Biochemist: What are we starting from?

Structural biologist: The target is an archaeal VPS28 C-terminal domain-containing protein: MSGGVWMSSVERVKQRQKPEDSRLQLEGELYGCIDTLNMLSNSYESGIIDASTYQKQLEWHIKRIVSIRSKLEEKGFDLKKFLEENQILEKYPRASAKLRLAASDGVTVRSEDEIPIEALKVSPSSLASRTAEIISNLITLIDSLQLKDYARVDIVVPILDELLLQLENFPGLEGRDYWVYKEASKWRDKLNDLPPDMILEQEDAKKMEYEAYRWYRDFKQRLKDLNI

The starting design is a 92-residue minibinder: MNKKLLKRIKKEYKKQLKLLKKEAKKNGIYYDDEEGLFYTEKEDDKEIQKKVVGFQHTIESRLLTFTRIIMEEEGVDPDSDETIIYYKEILS

Backbone model:
């Protein structure tokens, strides 16, 4: 690699990736994300980062972990074996607790452990950044719904909440009148009355996954229509 | 605040990298400081290759996170192209 030029971890992985190596790279990404999640907890407790920074980075990494795990499941991934082989529960107790890896259900993020909205800095985002966030949330939603253990109310609802906020505030999409917003909101309302640790029935998860693909495709088409 | 946070993060990153190098060495895994890459001379050993990939993603994930933290503290969009500037500052 040429010195002094940034290459993202994604670009390096793509350059080294072979068909039989893709599972290995995804397992490495999962390991790295779990390690970082544990580091974030330690950094917050030691006062290196504040609560707002900690919460933002926590949410970002948990979304990545869900996405990576979803892709690994397509390749015959055994989470229990991964945890045992890498001694995750022993090496990363704080990350394991946040993800509830000792439980068979996999990953949990509690939206009710919220930080007040004003403490979550709502920075002006460029249109490109807002676009990337909406696309990322749609892909994360789809990935979560594809796995029974991740199609859980306390995983899916926060993703829907963030998606709805971003769609409502995206210029040129008609706000709450956008059909994608309306359909996602109906799902959000339906799930809001369920226990947070409830796994969605397979029929509901598959239906929402199908609809989320349609939301994703429509959003991309609307970007073209807006010359973005 | 800006210089203070950057100095603290640089120190923490170097400390973390040093510890990762030490742990990797126990498994016959070494770090090329010029390339920023973990590697092994046992290229055909699939179990060691798994660990090499794990160490590499670990340090890269930590570096990316530190970069994002600095950018957010300075009010810069952490998903912007300016990431390169902050990444280089940490490694310098």
């Amino acid at each position: 690699m040429s010195g002094g030029v940034w290459m993202s971890s994604v670009e390096r992985v793509k350059q080294r990736q072979k068909p039989e190596d893709s599972r290995l790279q995804l397992e490495g990404e999962l390991y790295g994300c779990i390690d970082t999640l544990n580091m974030l907890s330690n950094s917050y407790e030691s006062g290196i980062i504040d609560a707002s920074t900690y919460q933002k980075q926590l949410e970002w990494h948990i979304k990545r972990i869900v996405s990576i795990r979803s892709k690994l499941e397509e390749k015959g991934f055994d989470l229990k074996k991964f945890l045992e082989e890498n001694q995750i529960l022993e090496k990363y107790p704080r990350a394991s607790a946040k993800l509830r890896l000792a439980a068979s259900d996999g990953v949990t993020v509690r939206s009710e452990d919220e930080i007040p909205i004003e403490a979550l800095k709502v920075s002006p985002s460029s249109l490109a950044s807002r676009t990337a966030e909406i696309i990322s949330n749609l892909i994360t939603l789809i990935d979560s719904l594809q796995l029974k253990d991740y199609a859980r109310v306390d995983i899916v609802v926060p993703i829907l909440d963030e998606l709805l906020l971003q769609l409502e505030n995206f210029p040129g999409l008609e706000g709450r009148d956008y059909w994608v917003y309306k359909e996602a909101s109906k799902w959000r309302d339906k799930l809001n009355d369920l226990p947070p640790d409830m796994i969605l029935e397979q029929e509901d998860a598959k239906k929402m996954e199908y609809e989320a693909y349609r939301w994703y495709r429509d959003f991309k088409q609307r970007l073209k229509d807006l010359n973005i | 605040m800006n210089k203070k946070l950057l100095k603290r993060i640089k120190k923490e990153y170097k400390k973390q990298l040093k510890l990762l190098k030490k742990e990797a060495k126990k498994n016959g895994i070494y770090y090329d400081d010029e390339e920023g890459l973990f590697y092994t001379e046992k290229e055909d050993d699939k179990e060691i290759q798994k660990k090499v990939v794990g160490f590499q993603h670990t340090i890269e994930s930590r570096l990316l996170t530190f970069t994002r933290i600095i950018m957010e503290e300075e009010g810069v969009d952490p998903d912007s192209d300016e990431t390169i500037i902050y990444y280089k500052e940490i490694l310098s």

All structures are computed, and whether binding rises or falls is a prediction unconfirmed by experiment.

The binder's second helix lies across the target's helices. Binder H57, S61, T65 and E72 hydrogen-bond to target Q25, T36, H61 and Q57 respectively. Binder R62 forms a salt bridge with target D35, and binder F66 and I69 rest on target M39 and I49 respectively.

Biochemist: What does the first trial, T65S/M71L, do? Binder T65 also packs against target T36, while M71 has no steady contact.

Structural biologist: Computed binding goes down. The pose shifts, and S65 only grazes the target, losing the hydrogen bond to H61. Threonine's methyl probably helps seat it, though the mutations aren't separated.

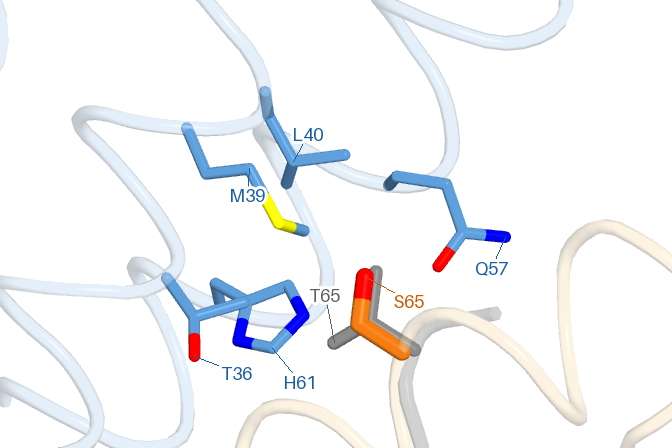
T65S near target T36 and H61, with the old side chain gray, the new orange and target residues blue. Here and below, any dashes link polar atoms that lie close in one sampled model; some don't hold up in repeat predictions, and the text doesn't count them.

Biochemist: And R68M/E72Q? Binder R68 lies against target W60, and E72 bonds to target Q57.

Structural biologist: It ranks about the same. In a shifted pose, M68 still covers W60 and Q72 keeps the hydrogen bond, so neither charge seems essential.

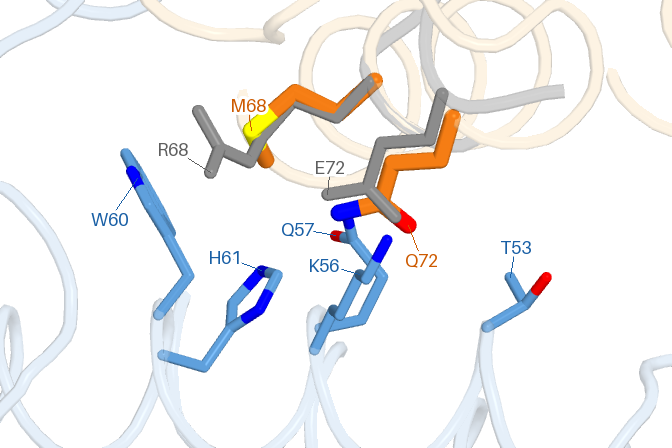
R68M/E72Q near target K56, Q57 and W60, with the old binder overlaid on the new pose.

Biochemist: What about V53K/R68G? Binder V53 touches target L24 and Q25, and R68 touches W60.

Structural biologist: It ranks far worse, with no reliable pose. Putting charge beside leucine and stripping a helical residue to glycine could each be costly.

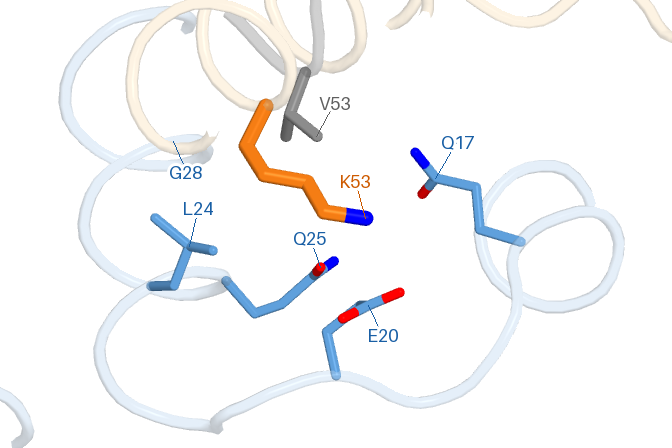
V53K near target L24 and Q25.

Biochemist: Next is R8K/Y87K. Binder R8 just brushes target G47 and I48, and Y87 has no lasting partner.

Structural biologist: It is predicted to bind better and becomes the reference, the design we build on and compare against. The pose shifts, but neither lysine steadily touches the target, so the contacts don't explain the gain.

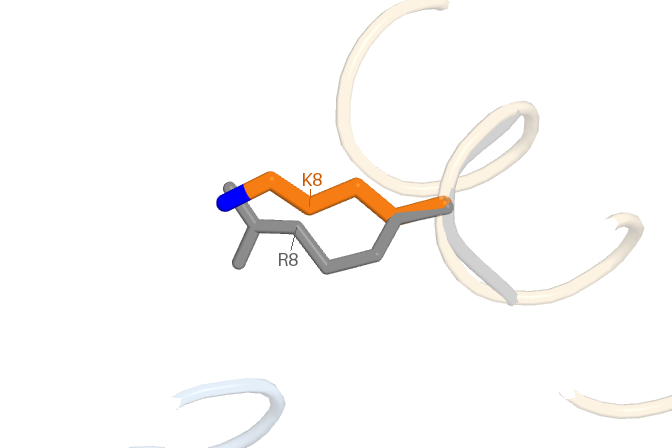
R8K, with the old binder overlaid on the new pose and no target residue close enough to draw.

Biochemist: How does R68K/E72D fare, at the binder's contacts with target W60 and Q57?

Structural biologist: It is inferior by the score. K68 stays on W60, but D72 trades the Q57 hydrogen bond for a salt bridge with target K56, and binder F66 leaves target M39. Aspartate may be too short to reach Q57.

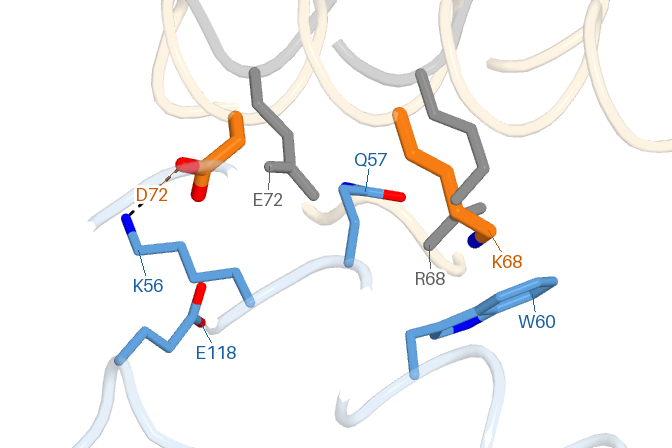
R68K/E72D near target K56, Q57 and W60.

Biochemist: And N27K, at a first-helix position with no steady target contact?

Structural biologist: Computed binding is essentially unchanged. The lysine finds no partner either.

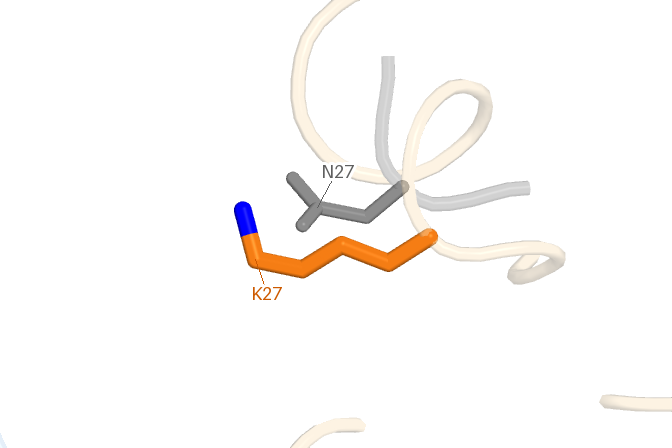
N27K, with no target residue close enough to draw.

Biochemist: What happens when E72Y replaces the glutamate bonded to target Q57?

Structural biologist: It ranks worse. The pose moves, and tyrosine bonds to target S52 while leaning on T53 and K56. Both aspartate and tyrosine give up Q57, whereas glutamine keeps it, suggesting that this bond matters.

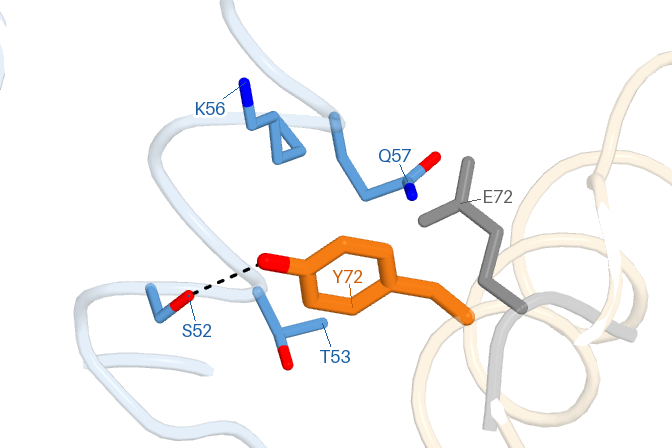
E72Y near target S52, T53, K56 and Q57.

Biochemist: What about D81E, in the binder's third helix, without a regular target partner?

Structural biologist: The ranking holds level. Glutamate keeps the charge and likewise makes no steady contact.

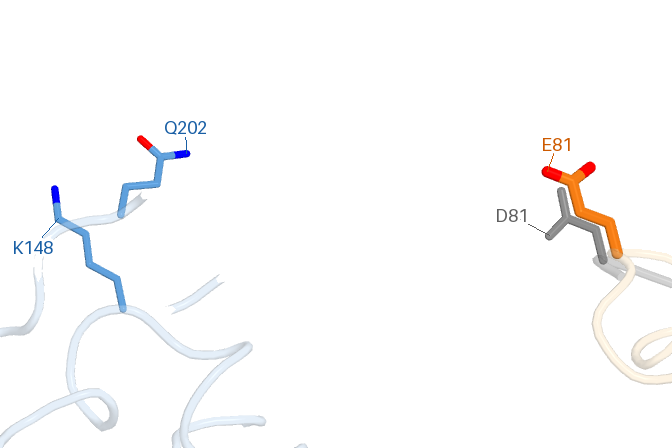
D81E with target K148 and Q202.

Biochemist: And E41Y, at a binder loop residue that doesn't steadily engage the target?

Structural biologist: It is predicted to bind about as well. Tyrosine reaches target V13, and binder D32 pairs with target K14, but binder E23 loses its salt bridge to target K91. These changes may cancel.

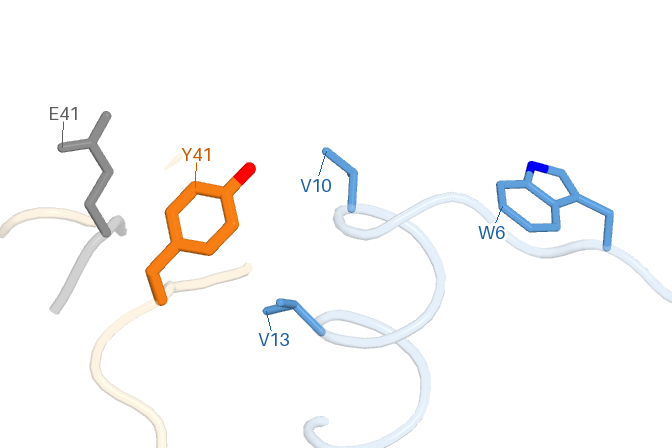
E41Y near target W6, V10 and V13.

Biochemist: What does L64P do? That binder leucine sits against target W60.

Structural biologist: Computed binding goes down sharply. The pose shifts, and both P64 and binder R68 are off W60. Proline lacks the backbone NH needed for helical hydrogen bonding, so it probably distorts the binding helix too.

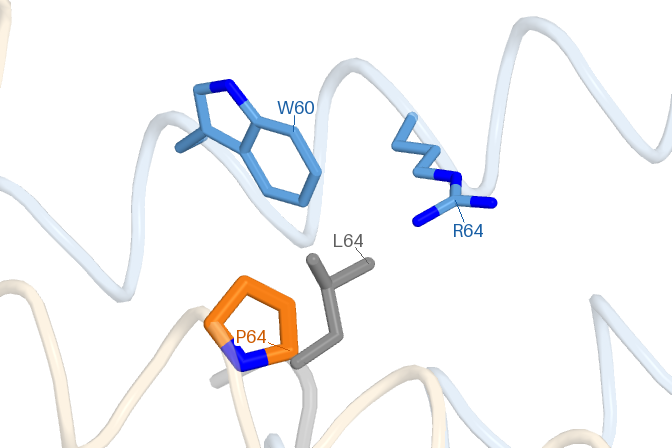
L64P near target W60 and R64.

Biochemist: And G54L? Binder G54, in the same helix, scarcely reaches target Y31.

Structural biologist: It is superior by the score and becomes the reference. Leucine packs against Y31, and in the shifted pose binder K50 gains a salt bridge with target E27. Leucine likely covers an aromatic surface that glycine left open, and it also favors a helix.

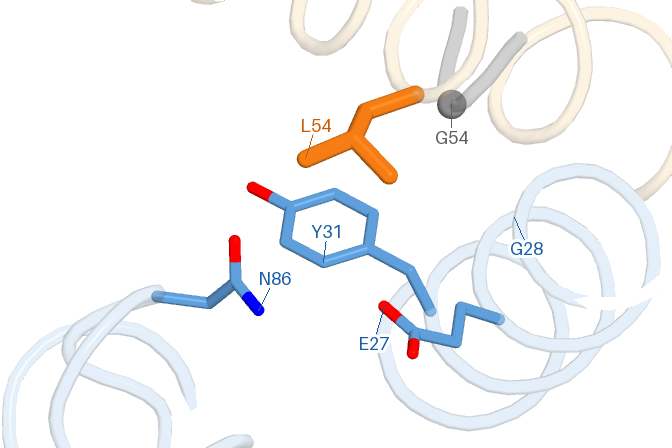
G54L near target E27, G28 and Y31.

Biochemist: What about L37D, on a binder strand with no stable target contact?

Structural biologist: It ranks about level. Aspartate forms salt bridges with target R12 and R16, but such pairs may only repay the cost of shedding water.

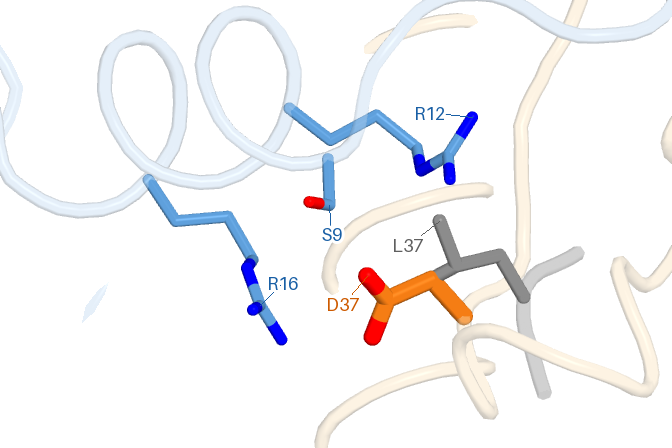
L37D near target R12 and R16.

Biochemist: Next comes E60P/I69V. Binder E60 now has no steady partner, while I69 touches target I49, T53 and Q57.

Structural biologist: The pair is predicted to bind worse. The pose shifts, and the smaller V69 loses Q57. P60 has no lasting contact but may bend the helix, so either mutation could be responsible.

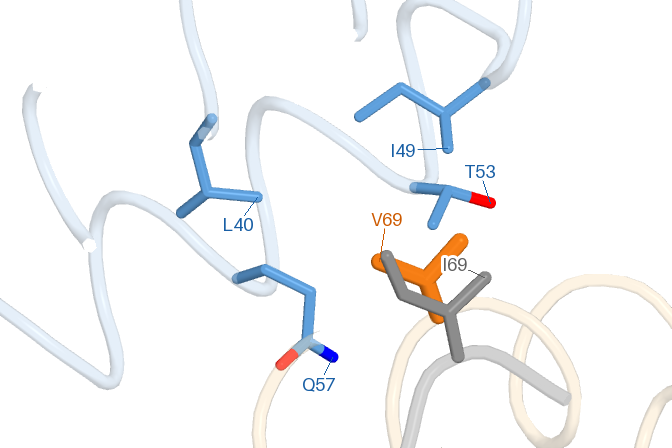
I69V near target I49, T53 and Q57.

Biochemist: And V53I/K87R? Binder V53 now rests on target L24, and K87 has no steady contact.

Structural biologist: Computed binding stays about where it was. Isoleucine keeps the hydrophobic contact with L24, and R87 remains unpartnered.

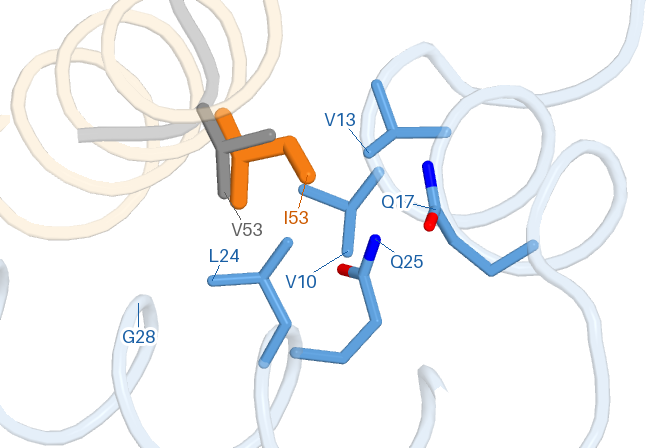
V53I near target L24 and Q25.

Biochemist: How does R68F go, changing only the arginine on target W60?

Structural biologist: It is inferior by the score. Phenylalanine still meets W60, but the pose shifts and binder K50 loses target E27. A flexible chain may fit here more easily than a rigid ring, though the contacts don't settle it.

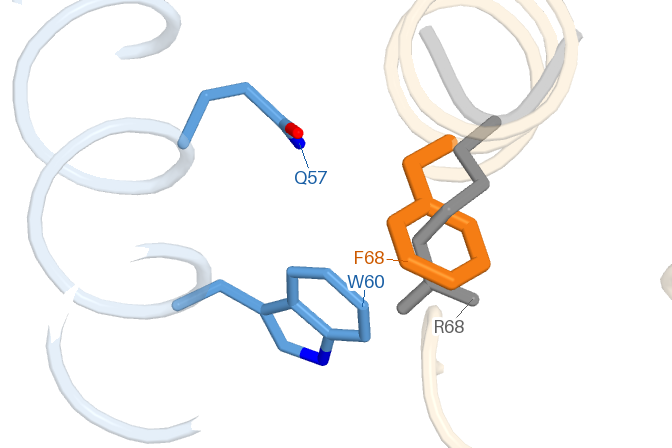
R68F near target Q57 and W60.

Biochemist: What about L63F, on the binding helix but without a steady target partner?

Structural biologist: The ranking is much the same, and F63 gains no partner. The bridge from binder K50 to target E27 disappears here too, so it seems dispensable.

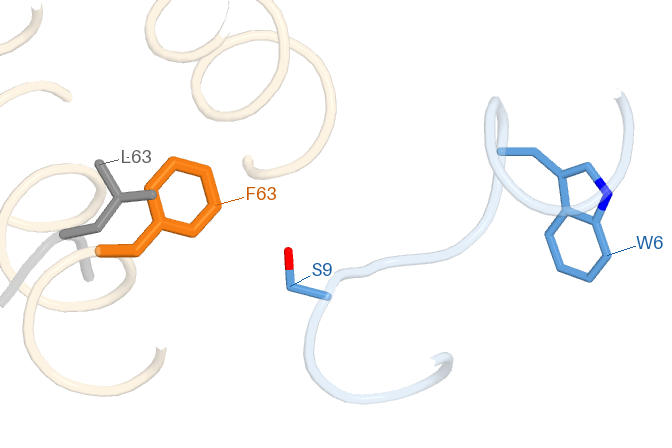
L63F near target W6 and S9.

Biochemist: And H57R/S61E? Binder H57 bonds to target Q25 and lies over G28 and E29. S61 bonds to target T36 and the backbone of G32.

Structural biologist: Computed binding goes down. R57 keeps histidine's contacts, while E61 swaps serine's hydrogen bonds for a salt bridge with target R64. The pose shifts, pulling binder Q16 off target M39 and binder I69 off target I49. Glutamate may be too large this close to G32, though its effect isn't isolated.

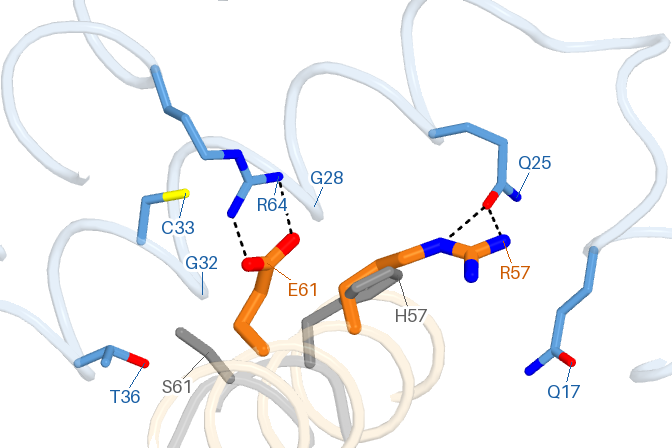
H57R/S61E near target Q25, G32, T36 and R64.

Biochemist: What does S61T do to that serine's contacts with target G32 and T36?

Structural biologist: It is predicted to bind similarly. Threonine loses the hydrogen bonds but nestles against target G32, C33 and T36. A compact fit may matter more than those bonds.

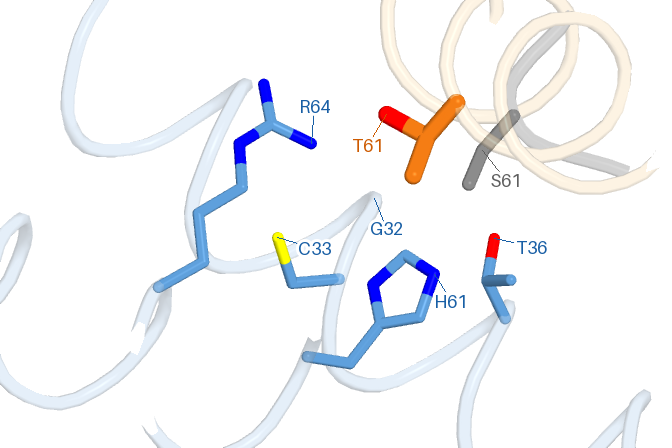
S61T near target G32, C33 and T36.

Biochemist: Which design comes out best overall?

Structural biologist: The one carrying R8K/G54L/Y87K, which ranks far better than the start and has a confidently predicted interface: MNKKLLKKIKKEYKKQLKLLKKEAKKNGIYYDDEEGLFYTEKEDDKEIQKKVVLFQHTIESRLLTFTRIIMEEEGVDPDSDETIIYKKEILS

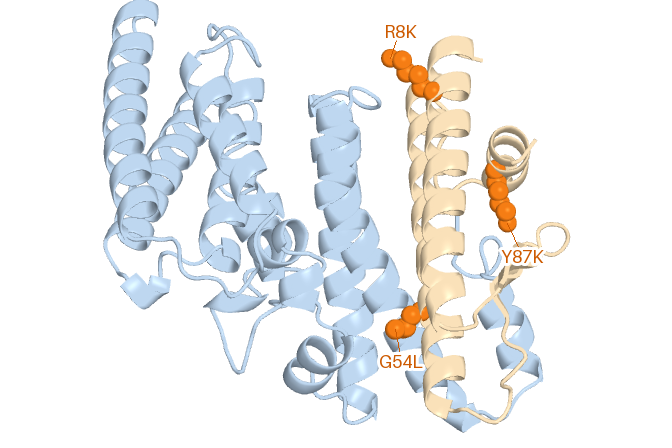
The final complex, with the target pale blue, the binder pale orange and side chains that differ from the start as orange spheres.

Biochemist: So what does this target want from a binder?

Structural biologist: The predictions favor an unbroken second helix with hydrophobic side chains at 53, 54, 64 and 69, facing target L24, Y31, W60 and I49 respectively. Leucine at 54 is the one improvement traced to a single mutation.

They also favor a small residue at binder 61 over target G32, threonine at 65 against target H61, a long flexible chain such as arginine at 68, and glutamate or glutamine at 72 to reach target Q57. Binder H57 on target Q25, R62 on target D35 and F66 on target M39 persist, but none is tested alone.

Avoid proline in that helix, and aromatics at 68 or 72. Lysine at 53, glycine at 68 and glutamate at 61 are suspect, though each comes paired with another mutation. Extra salt bridges at the periphery bring no clear predicted gain.